# Antibody swaps against a pectate lyase

The target was pectate lyase from Pseudoalteromonas luteoviolacea.

Target sequence: MKTLFSIVALFAAFSSQASGTWIQNTKVTDVRWYDHNGGHGYITTENNSNPECPNAKTGTHRYFSNTGNNTQSIISLGLSAMLSDKTVNILVEGCHDSLHSKVKGIVINR

Starting Fv, with heavy (HC) and light (LC) chains each numbered sequentially: VH: EVKLVESGGGLVAPGGSLKLSCAASGFTFNKYLMSWVRQTPEKRLEWVAYIGSQGSLSYYPDTVKGRFTISRDNAKNTLYLQMSSLKSEDTAIYYCIRSAKDTDYWGQGTTLTVSS VL: DVLMTQTPLSLPVSLGDQASISCRSSQTLLTSGGDADLEWYLQKPGQSPKLLIYRMSNRASGVPDRFSGSGSGTDFTLKISRVEAEDLGVYYCFQGKDLPWTFGGGTKLEIK

The predicted pose of the binder on its target:
């Protein structure tokens, strides 16, 4: 019975499809929103890494765009963490415009 | 080999307009942030504009904001700088730049002279 | 705007000397990771500027190890351990932390 191989293969496939980088245990320092260009915003943190844009000259902001619920959730969690002075973990995946890692998730740490 | 060739400089009266071009080759143009930097006759360097790889984001310092427009045509591998309301302070060599955190490539530059 | 002040404006040297060029920023350039958004460029006569040092202390590809960068949050130094003829030109520091991105005024490294 090769059930373990099937489970491992399926998990590895999910792992390879669930790309991205966690920026861990950092404080939110700035949350920005702009109405133009379809609506977009940024999360800035004390950790200035830009792991999804390895060739970017600079860029400590994490980009998000107006996609409805995603945008509202990112703003709400970012503001909540910043105002409560708690650290976050931010999942970033992909590079916006060769400048900013794109926000895919945000977790407020206890 | 990475190659950046600026063109379109010249002599312009104050208040005039000019459009600079930069032809890029030797790399995947649509993957890189591009910039214009100018060097004044006093040899001072000034970052004038940048534009993201897909043209979604751009930036201008206050010295040129509202007068200069950076743009790119990724199908033609060309970067542009449209300049208007030119002042004598805009006299400089203008460089096209492909910038990254650990490398950059600068063109030879094209000269703009703003003189009455 | 972040003001970048370089000293000296001119640095006459003999070949083989150690050279040291200073740059001071009006605001901290440190990032949370302990590095800094400071770069050094060399413009040789008749050429466009070329990147030497990025993130305060990392040499760009092809830059000889006689070049080293160091600093604190506002005070930065480029050192050349043994100056060679190919090192002559104007050195610029640059900050990429805050917009607008700004350069220092330049330091001319020249023969005595």
């Amino acid at each position: 019975m090769k059930t373990l191989f099937s489970i491992v293969a399926l998990f590895a496939a999910f792992s390879s499809q669930a790309s991205g980088t966690w920026i861990q245990n950092t404080k939110v320092t700035d949350v920005r929103w702009y109405d133009h260009n379809g609506g977009h915003g940024y999360i800035t943190t004390e950790n200035n890494s830009n792991p999804e844009c390895p060739n970017a000259k600079t860029g400590t902001h994490r980009y998000f765009s107006n996609t409805g619920n995603n945008t509202q959730s990112i703003i709400s969690l970012g503001l909540s963490a910043m105002l409560s002075d708690k650290t976050v973990n931010i999942l970033v995946e992909g590079c916006h415009d060769s400048l900013h890692s794109k926000v895919k998730g945000i977790v407020i740490n206890r | 080999e990475v190659k950046l060739v600026e063109s379109g400089g010249g002599l312009v009266a104050p208040g005039g307009s000019l459009k600079l071009s930069c032809a890029a080759s030797g790399f995947t143009f649509n993957k890189y942030l591009m910039s214009w930097v100018r060097q004044t006759p006093e040899k001072r360097l000034e970052w004038v504009a940048y534009i993201g790889s897909q043209g979604s984001l751009s930036y201008y310092p206050d010295t040129v904001k509202g007068r200069f427009t950076i743009s790119r045509d990724n199908a033609k591998n060309t970067l542009y700088l449209q300049m208007s309301s030119l002042k004598s302070e805009d006299t400089a060599i203008y460089y096209c730049i492909r910038s990254a955190k650990d490398t950059d490539y600068w063109g030879q530059g094209t000269t703009l002279t703003v003189s009455s | 705007d972040v003001l970048m002040t370089q000293t000296p404006l001119s640095l006459p040297v003999s070949l083989g000397d150690q050279a040291s060029i200073s740059c001071r920023s009006s605001q901290t350039l440190l990032t949370s990771g302990g590095d800094a958004d400071l770069e050094w460029y060399l413009q040789k006569p008749g050429q466009s500027p070329k990147l030497l040092i990025y993130r305060m202390s990392n040499r760009a590809s092809g830059v000889p190890d006689r070049f080293s960068g160091s600093g604190s949050g506002t005070d930065f130094t480029l050192k050349i351990s043994r100056v060679e003829a190919e090192d002559l030109g104007v050195y610029y520091c640059f900050q990429g932390k805050d917009l607008p991105w700004t350069f220092g005024g330049g330091t001319k490294l020249e023969i005595k």

Every structure and binding outcome here was computed, and none was measured.

## The heavy-chain loops

The first variant was HC Q54→E + S99→D + K101→V. In CDR-H2, the Q54 backbone had hydrogen-bonded to target D97. In CDR-H3, S99 and K101 had rested against target K57, and K101 had paired backbones with target N55. Predicted binding was greatly reduced, so the starting design remained the template. No reliable pose emerged. An acid beside target D97 may have been repelled, but that could not be separated from the other swaps.

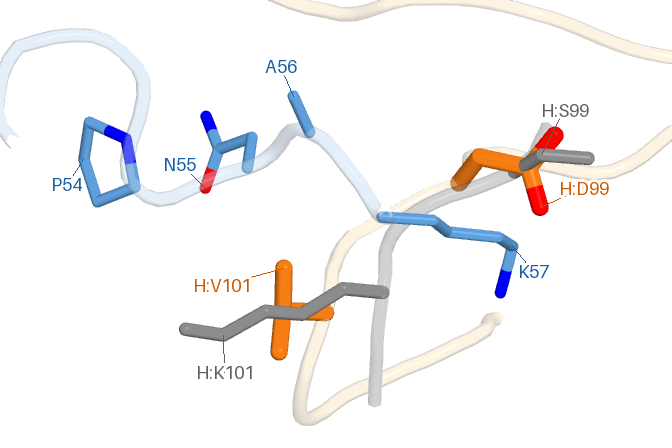
HC K101→V and S99→D near target N55 and K57, with old side chains gray, new ones orange and target residues blue. In every panel, a dashed line is a polar contact in that particular model; a bond that most other predictions lack is treated as absent in the text.

Next came HC Y32→F + S56→K. Y32, in CDR-H1, had grazed target N55 and S98, while S56, in CDR-H2, had lain against target D97 and bonded to it through the backbone. Predicted binding was essentially unchanged, and the template stayed. F32 settled against target N55, and K56 extended its contact to target H96, with no net benefit.

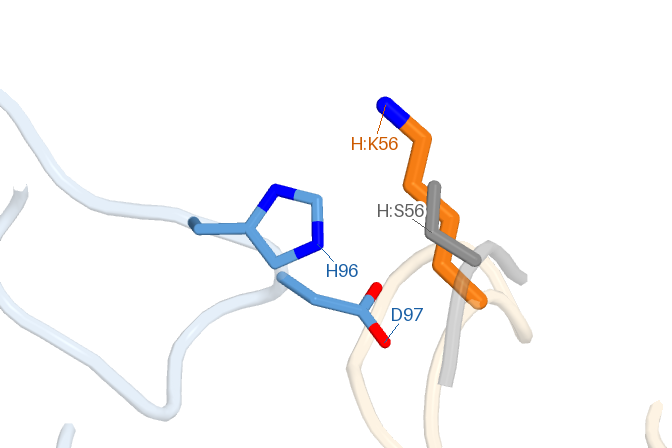
HC S56→K beside target H96 and D97.

HC S56→K returned in HC S56→K + HC A100→S + LC L99→E. A100, in CDR-H3, had touched target N55, whereas L99, in CDR-L3, had no consistent partner. This time predicted binding improved, and the variant became the template.

K56 again lay along target H96 and D97. S100 brushed target N55 through K57, and E99 came near target R32 and H61. Elsewhere, LC D98 formed a salt bridge with target R32. Since K56 had brought no gain in its earlier pairing, the other swaps probably mattered, perhaps by offering polar groups to a polar surface.

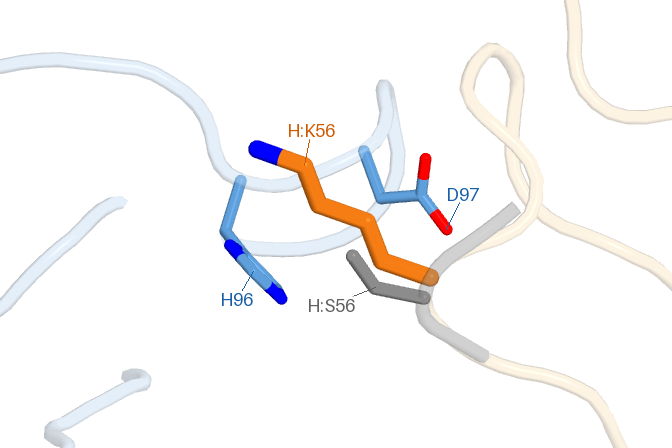
HC S56→K with target H96 and D97.

## The light chain and the target loops

In HC S58→T + LC G34→D + LC D37→Y, only D37, in CDR-L1, had been in steady contact, through a hydrogen bond to target N48. Predicted binding improved again, and all three swaps entered the template.

Y37 bonded to the backbone of target N48 and packed against N48, T58 and T60, while the other new residues stayed clear of the target. Tyrosine can cover a surface with its ring while still offering a polar hydroxyl. That made it the likeliest contributor, although it was never tested alone.

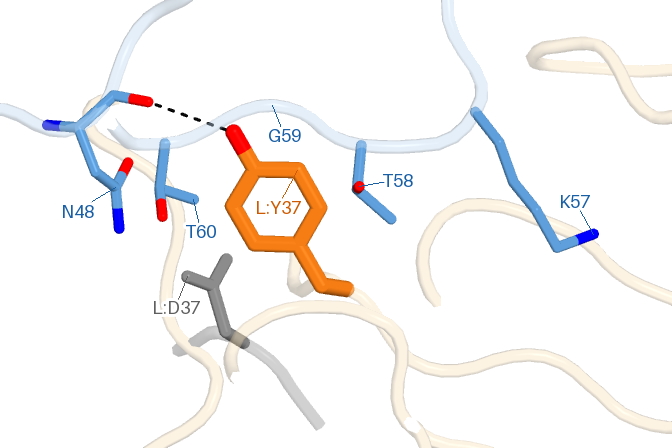
LC D37→Y among target N48, T58, G59 and T60.

HC Y32→G + LC G96→R + LC D98→F followed. Y32 had skimmed target S98. In CDR-L3, the G96 backbone had bonded to target T58, and D98 had no lasting contact in this template. The result was a steep reduction in predicted binding, and the template was kept. The complex could not be modelled confidently. Arginine may have been too bulky and too positive so near target K57, though losing the CDR-H1 ring could also have contributed.

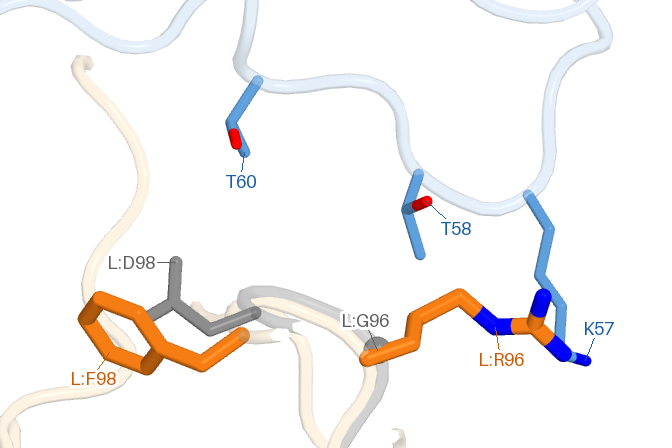
LC G96→R and D98→F, overlaid on the template's pose near target K57, T58 and T60.

## Around target D97 and N55

HC S53→H + LC T31→H changed a CDR-H2 serine whose backbone had bonded to target D97 and S98, and a CDR-L1 threonine at the fringe of target N48. Predicted binding was reduced, and neither swap was retained. H53 still bonded to both partners but lost the backbone-to-backbone pairing with target D97, while H31 made only glancing contact. A larger side chain may have disturbed the close fit of CDR-H2.

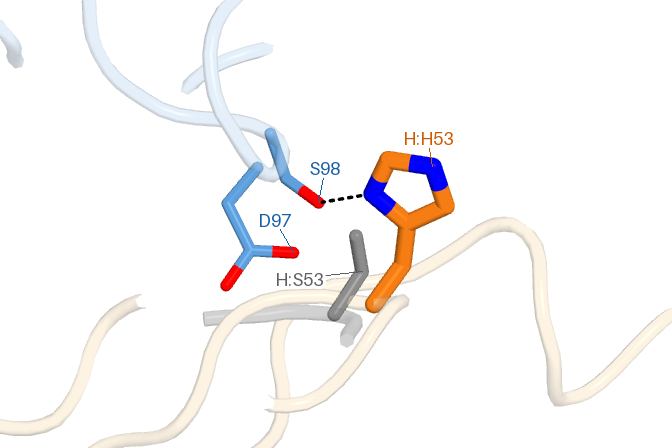
HC S53→H beside target D97 and S98.

The next variant was HC G52→D + G55→S + D104→E. Both CDR-H2 glycines had lightly touched target D97, and D104, in CDR-H3, had formed a salt bridge with target K57. The template stood, because predicted binding was reduced.

E104 preserved the salt bridge, and S55 grazed target N37. D52, however, put a negative charge against target D97, and HC S53 lost its backbone pairing there. Repulsion between the acids was a plausible cause.

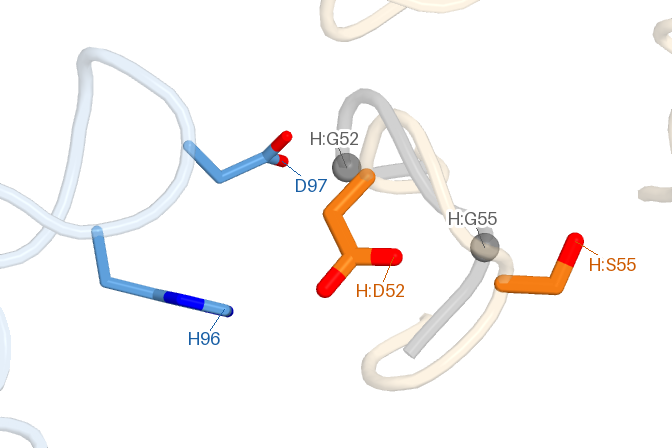
HC G52→D and G55→S near target H96 and D97, with the template overlaid on the variant's pose.

HC S100→H + LC T31→E + LC D98→G replaced a serine loosely touching target N55 through K57, a threonine skimming target N48, and an aspartate with no stable partner. Predicted binding was about the same, so the template carried on. H100 hydrogen-bonded to target N55, E31 rested on target S49, and G98 made no steady contact. New polar contacts may have gained little because water could already satisfy those groups.

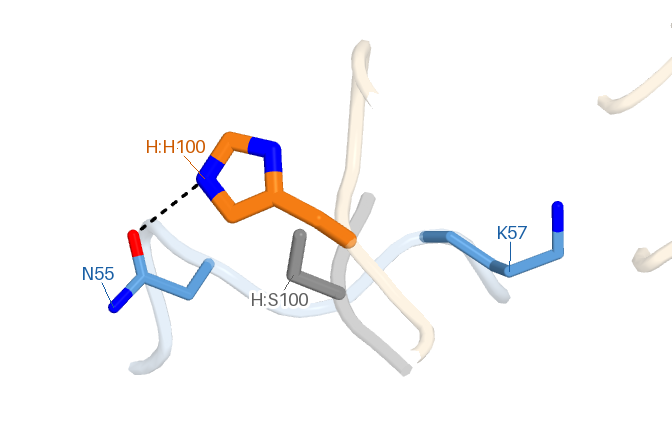
HC S100→H near target N55 and K57.

HC S53→N + HC S100→P + LC Y37→I touched three regions together. S53 had bonded to target D97 and S98, S100 had bordered target N55, and Y37 had spanned target N48, T58 and T60. Predicted binding was sharply reduced, and the variant was dropped.

The pose shifted. N53 and I37 had no steady contacts, P100 only brushed target K57, and LC Y41 lost its bond to that lysine. Isoleucine lacks tyrosine's reach and hydroxyl, and proline restricts the backbone, so several supports may have given way at once.

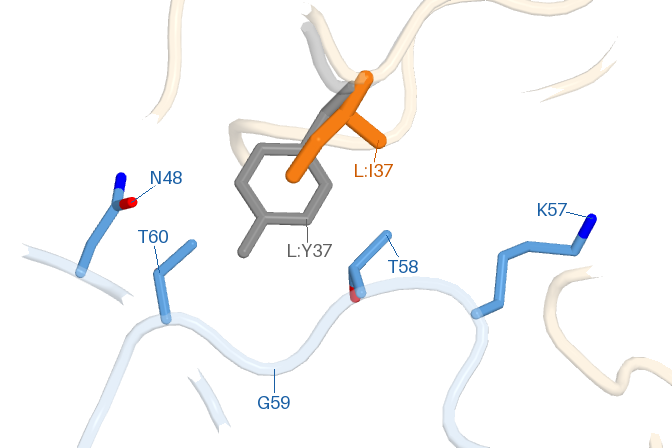
LC Y37→I among target N48, T58, G59 and T60.

With HC L57→Q + K101→N, the swaps fell on a CDR-H2 leucine packed against target D97 and L99, and on the lysine that had paired backbones with target N55. A large reduction in predicted binding left the template in place.

Q57 added hydrogen bonds to target Y42 and H96, but N101 lost the N55 pairing and lay against target K57. The new bonds apparently did not make up for that loss, or for placing a polar amide against the target's leucine.

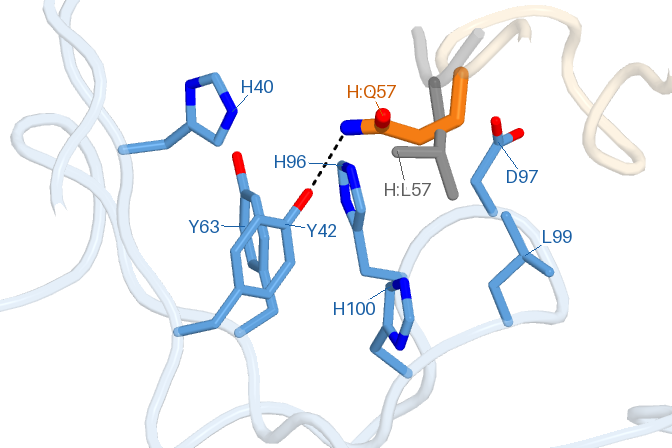
HC L57→Q among target Y42, H96, D97, L99 and H100.

## CDR-L3 and its neighbors

LC T31→V + K97→Y exchanged two residues with only faint contacts. Both had skirted target N48, and K97, in CDR-L3, had also approached target T60. Predicted binding was improved, and the pair joined the template.

V31 packed against target S49. Y97 lay on target N48, bonded to it through its own backbone, and reached the backbone of target E46 with its hydroxyl. As at LC 37, a ring with a polar tip seemed to suit this loop, though the two swaps' contributions were not separated.

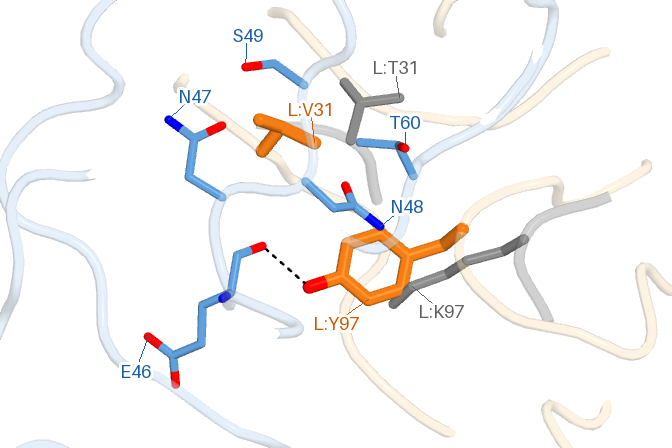
LC K97→Y and T31→V along target E46, N47, N48 and S49.

Then came HC K56→R + HC S99→Y + LC G96→T. K56 had lain along target H96 and D97, and S99 against target K57. In this template, G96 had paired backbones with target G59. The combination reduced predicted binding and was set aside.

R56 kept its neighbors and added a backbone bond to target N37. Y99 and T96 both pressed on target K57, with T96 bonding to target T58 instead of G59. Framework residue HC W47 lost contact with K57, suggesting that the added bulk had rearranged the lysine's pocket.

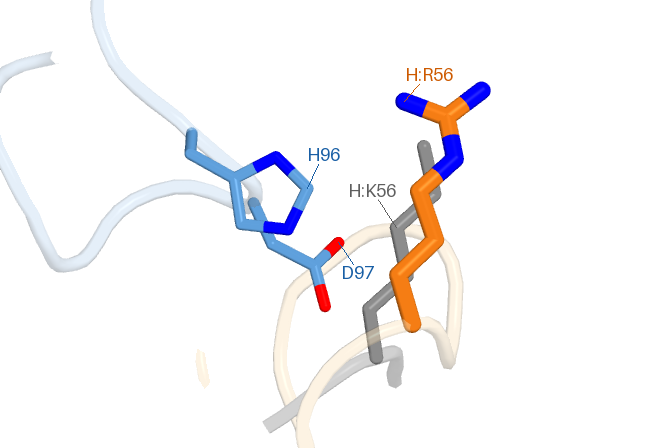
HC K56→R beside target H96 and D97.

HC K56→P + LC G96→E again replaced the lysine beside target H96 and D97 and the glycine paired with target G59. Predicted binding came out greatly reduced, and the template held.

P56 still touched target D97 but lost the backbone bond, as expected for a residue without an amide hydrogen. E96 packed on target K57 and T58, giving up the G59 pairing. Either lost bond could have been costly.

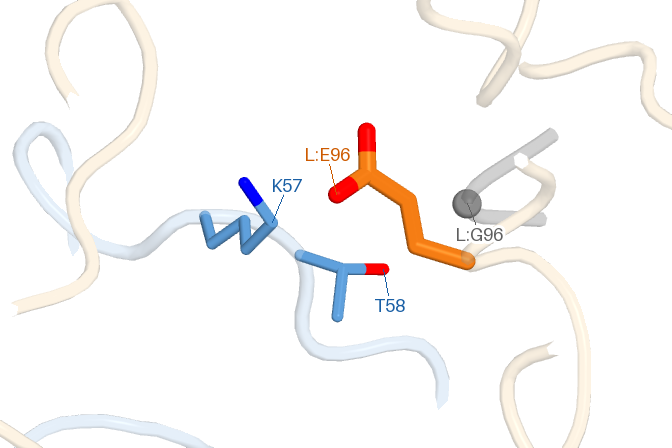
LC G96→E next to target K57 and T58.

## The target L99 patch and the K57 pocket

In HC L33→N + HC L57→Y + LC Y37→T, both leucines had packed on target L99, L33 from CDR-H1, with L57 also covering target H96, D97 and H100. Y37 had spanned target N48, T58 and G59. Predicted binding was reduced, so none of these swaps went forward.

N33 gained bonds to target N55 and S98, Y57 moved from target H96 toward Y42, and T37 kept only a bond to target N48. HC K101 lost its pairing with target N55. The added polar contacts probably could not replace the leucine fit and the broad coverage of Y37.

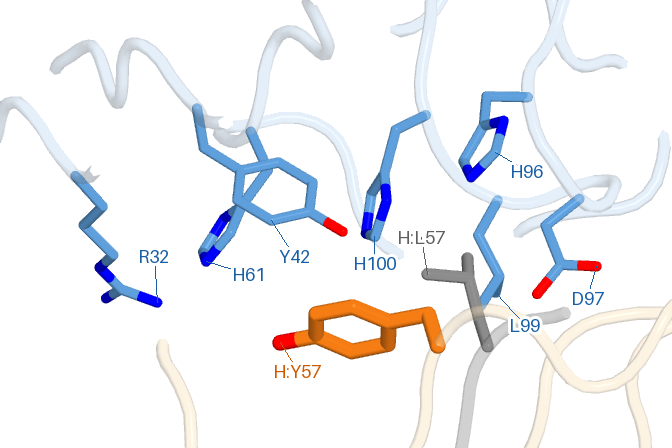
HC L57→Y among target Y42, H96, L99 and H100.

HC S99→H + LC E99→L + LC W101→K altered the serine against target K57, a glutamate that had come to hydrogen-bond with target H61, and a CDR-L3 tryptophan resting on target T58. Here predicted binding was heavily reduced, and the template was retained. No dependable pose was found. Crowding target K57, adding positive charge nearby and removing the H61 bond were all possible causes.

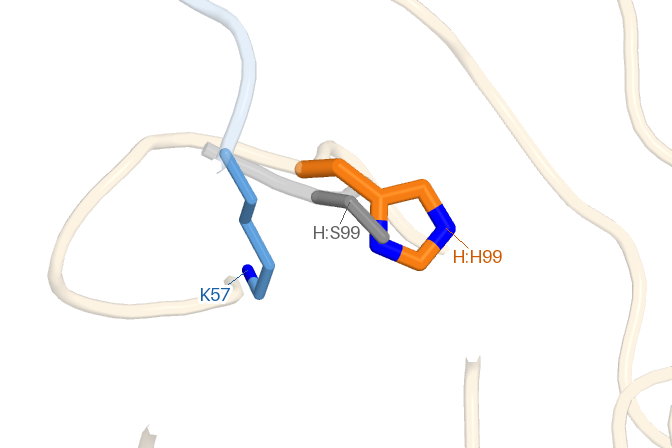
HC S99→H beside target K57.

HC S100→A + LC E99→L restored two starting residues. S100 had been packed on target N55, and E99 bonded to target H61. Predicted binding was reduced by a wide margin, so the template kept S100 and E99.

A100 made only light contact, and L99 had no steady partner. At least one of the two polar residues therefore mattered in this template. The H61 bond was an appealing explanation, but the modest contact changes did not fully account for so large an effect.

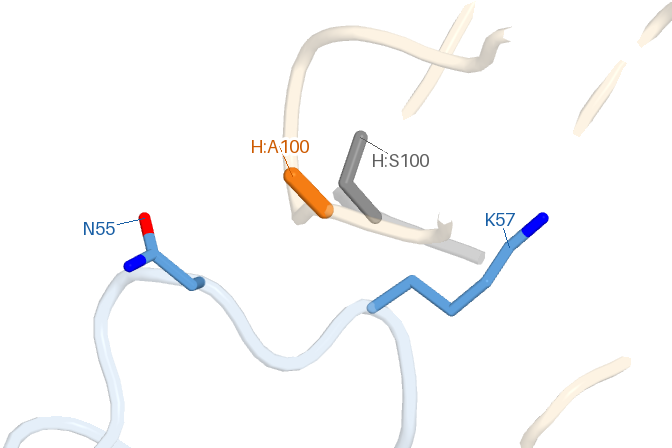
HC S100→A near target N55 and K57.

In HC L33→Y + LC F94→L + LC G96→E, the old residues had respectively packed on target L99, packed on target K57 from CDR-L3, and paired with target G59. Predicted binding was strongly reduced, and the variant went no further.

Y33 reached target A56 as well as L99, and E96 formed a salt bridge with target K57. However, L94 and HC W47 no longer touched the lysine, and the backbone pairings with target G59 and N55 disappeared. Another charge partner seemingly could not replace the pocket's aromatic walls and backbone fit.

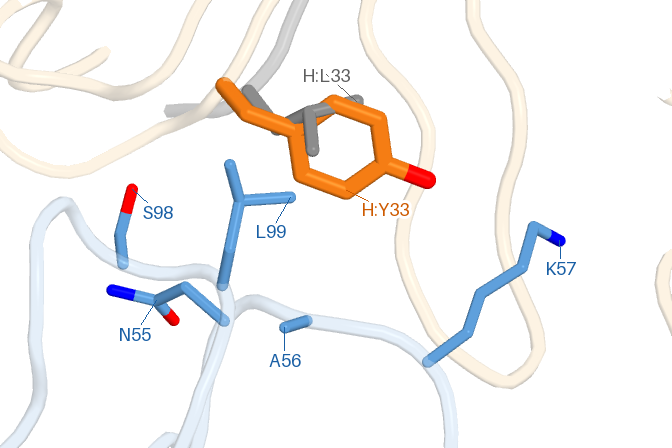
HC L33→Y near target A56 and L99.

HC L57→V + LC V31→F + LC G96→P changed the leucine spanning target H96, D97, L99 and H100, the valine on target S49, and the glycine paired with target G59. Predicted binding was reduced relative to the template, which stayed.

The shorter V57 reached neither target histidine. F31 packed on target N48 and S49, and P96 bonded to target T58 in place of G59. LC Y97 also lost its bond to target E46. Thinner packing and a disturbed CDR-L3 may both have played a part.

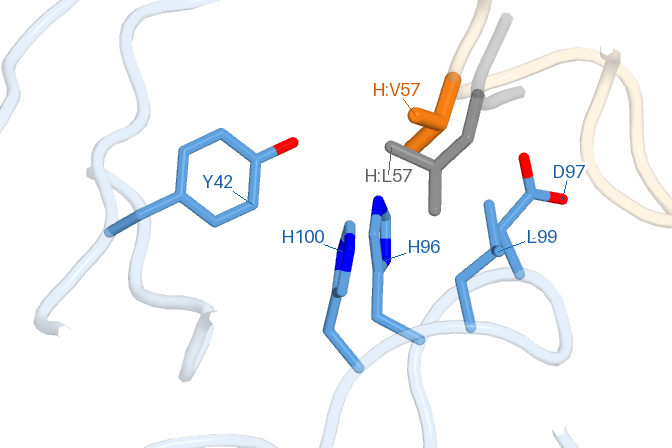
HC L57→V among target H96, D97, L99 and H100.

## What this target wants

The best design was the template completed by LC T31→V + K97→Y, and its predicted binding was greatly improved over the start. It also carried HC S56→K + S58→T + A100→S and LC G34→D + D37→Y + L99→E.

Final sequence: VH: EVKLVESGGGLVAPGGSLKLSCAASGFTFNKYLMSWVRQTPEKRLEWVAYIGSQGKLTYYPDTVKGRFTISRDNAKNTLYLQMSSLKSEDTAIYYCIRSSKDTDYWGQGTTLTVSS VL: DVLMTQTPLSLPVSLGDQASISCRSSQTLLVSGDDAYLEWYLQKPGQSPKLLIYRMSNRASGVPDRFSGSGSGTDFTLKISRVEAEDLGVYYCFQGYDEPWTFGGGTKLEIK

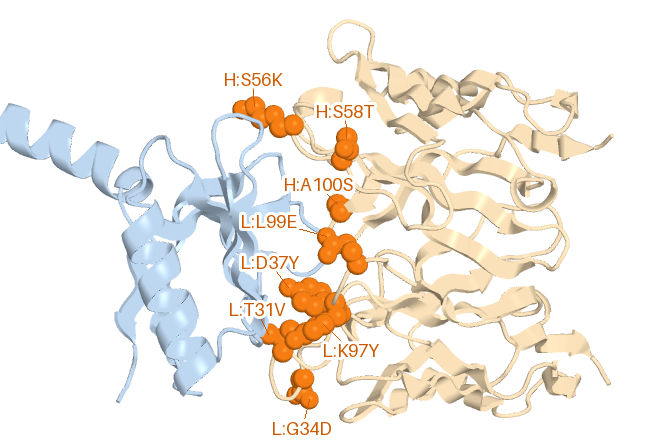
The whole final complex, with the target pale blue, the binder pale orange and side chains that differ from the start as orange spheres.

The predictions favored a close-fitting pocket for target K57, with acids at HC D104 and LC E39, a hydroxyl at LC Y41, and aromatic walls at HC W47 and LC F94. Small residues at HC S99 and LC G96 suited its edges. Every variant that enlarged either had reduced predicted binding, though always alongside other swaps.

At target D97, the models favored backbone hydrogen bonds from HC 53 through 57, with serine at 53. Leucines at HC 33 and 57, together with HC Y50, covered target L99. Tyrosines at LC 37 and 97 suited the loop around target N48. HC S100 and K101 were favored beside target N55, and LC E99 beside target H61.

The predictions argued against acids near target D97, proline at HC 56, extra bulk around target K57, and trading established packing or backbone pairing for additional polar contacts.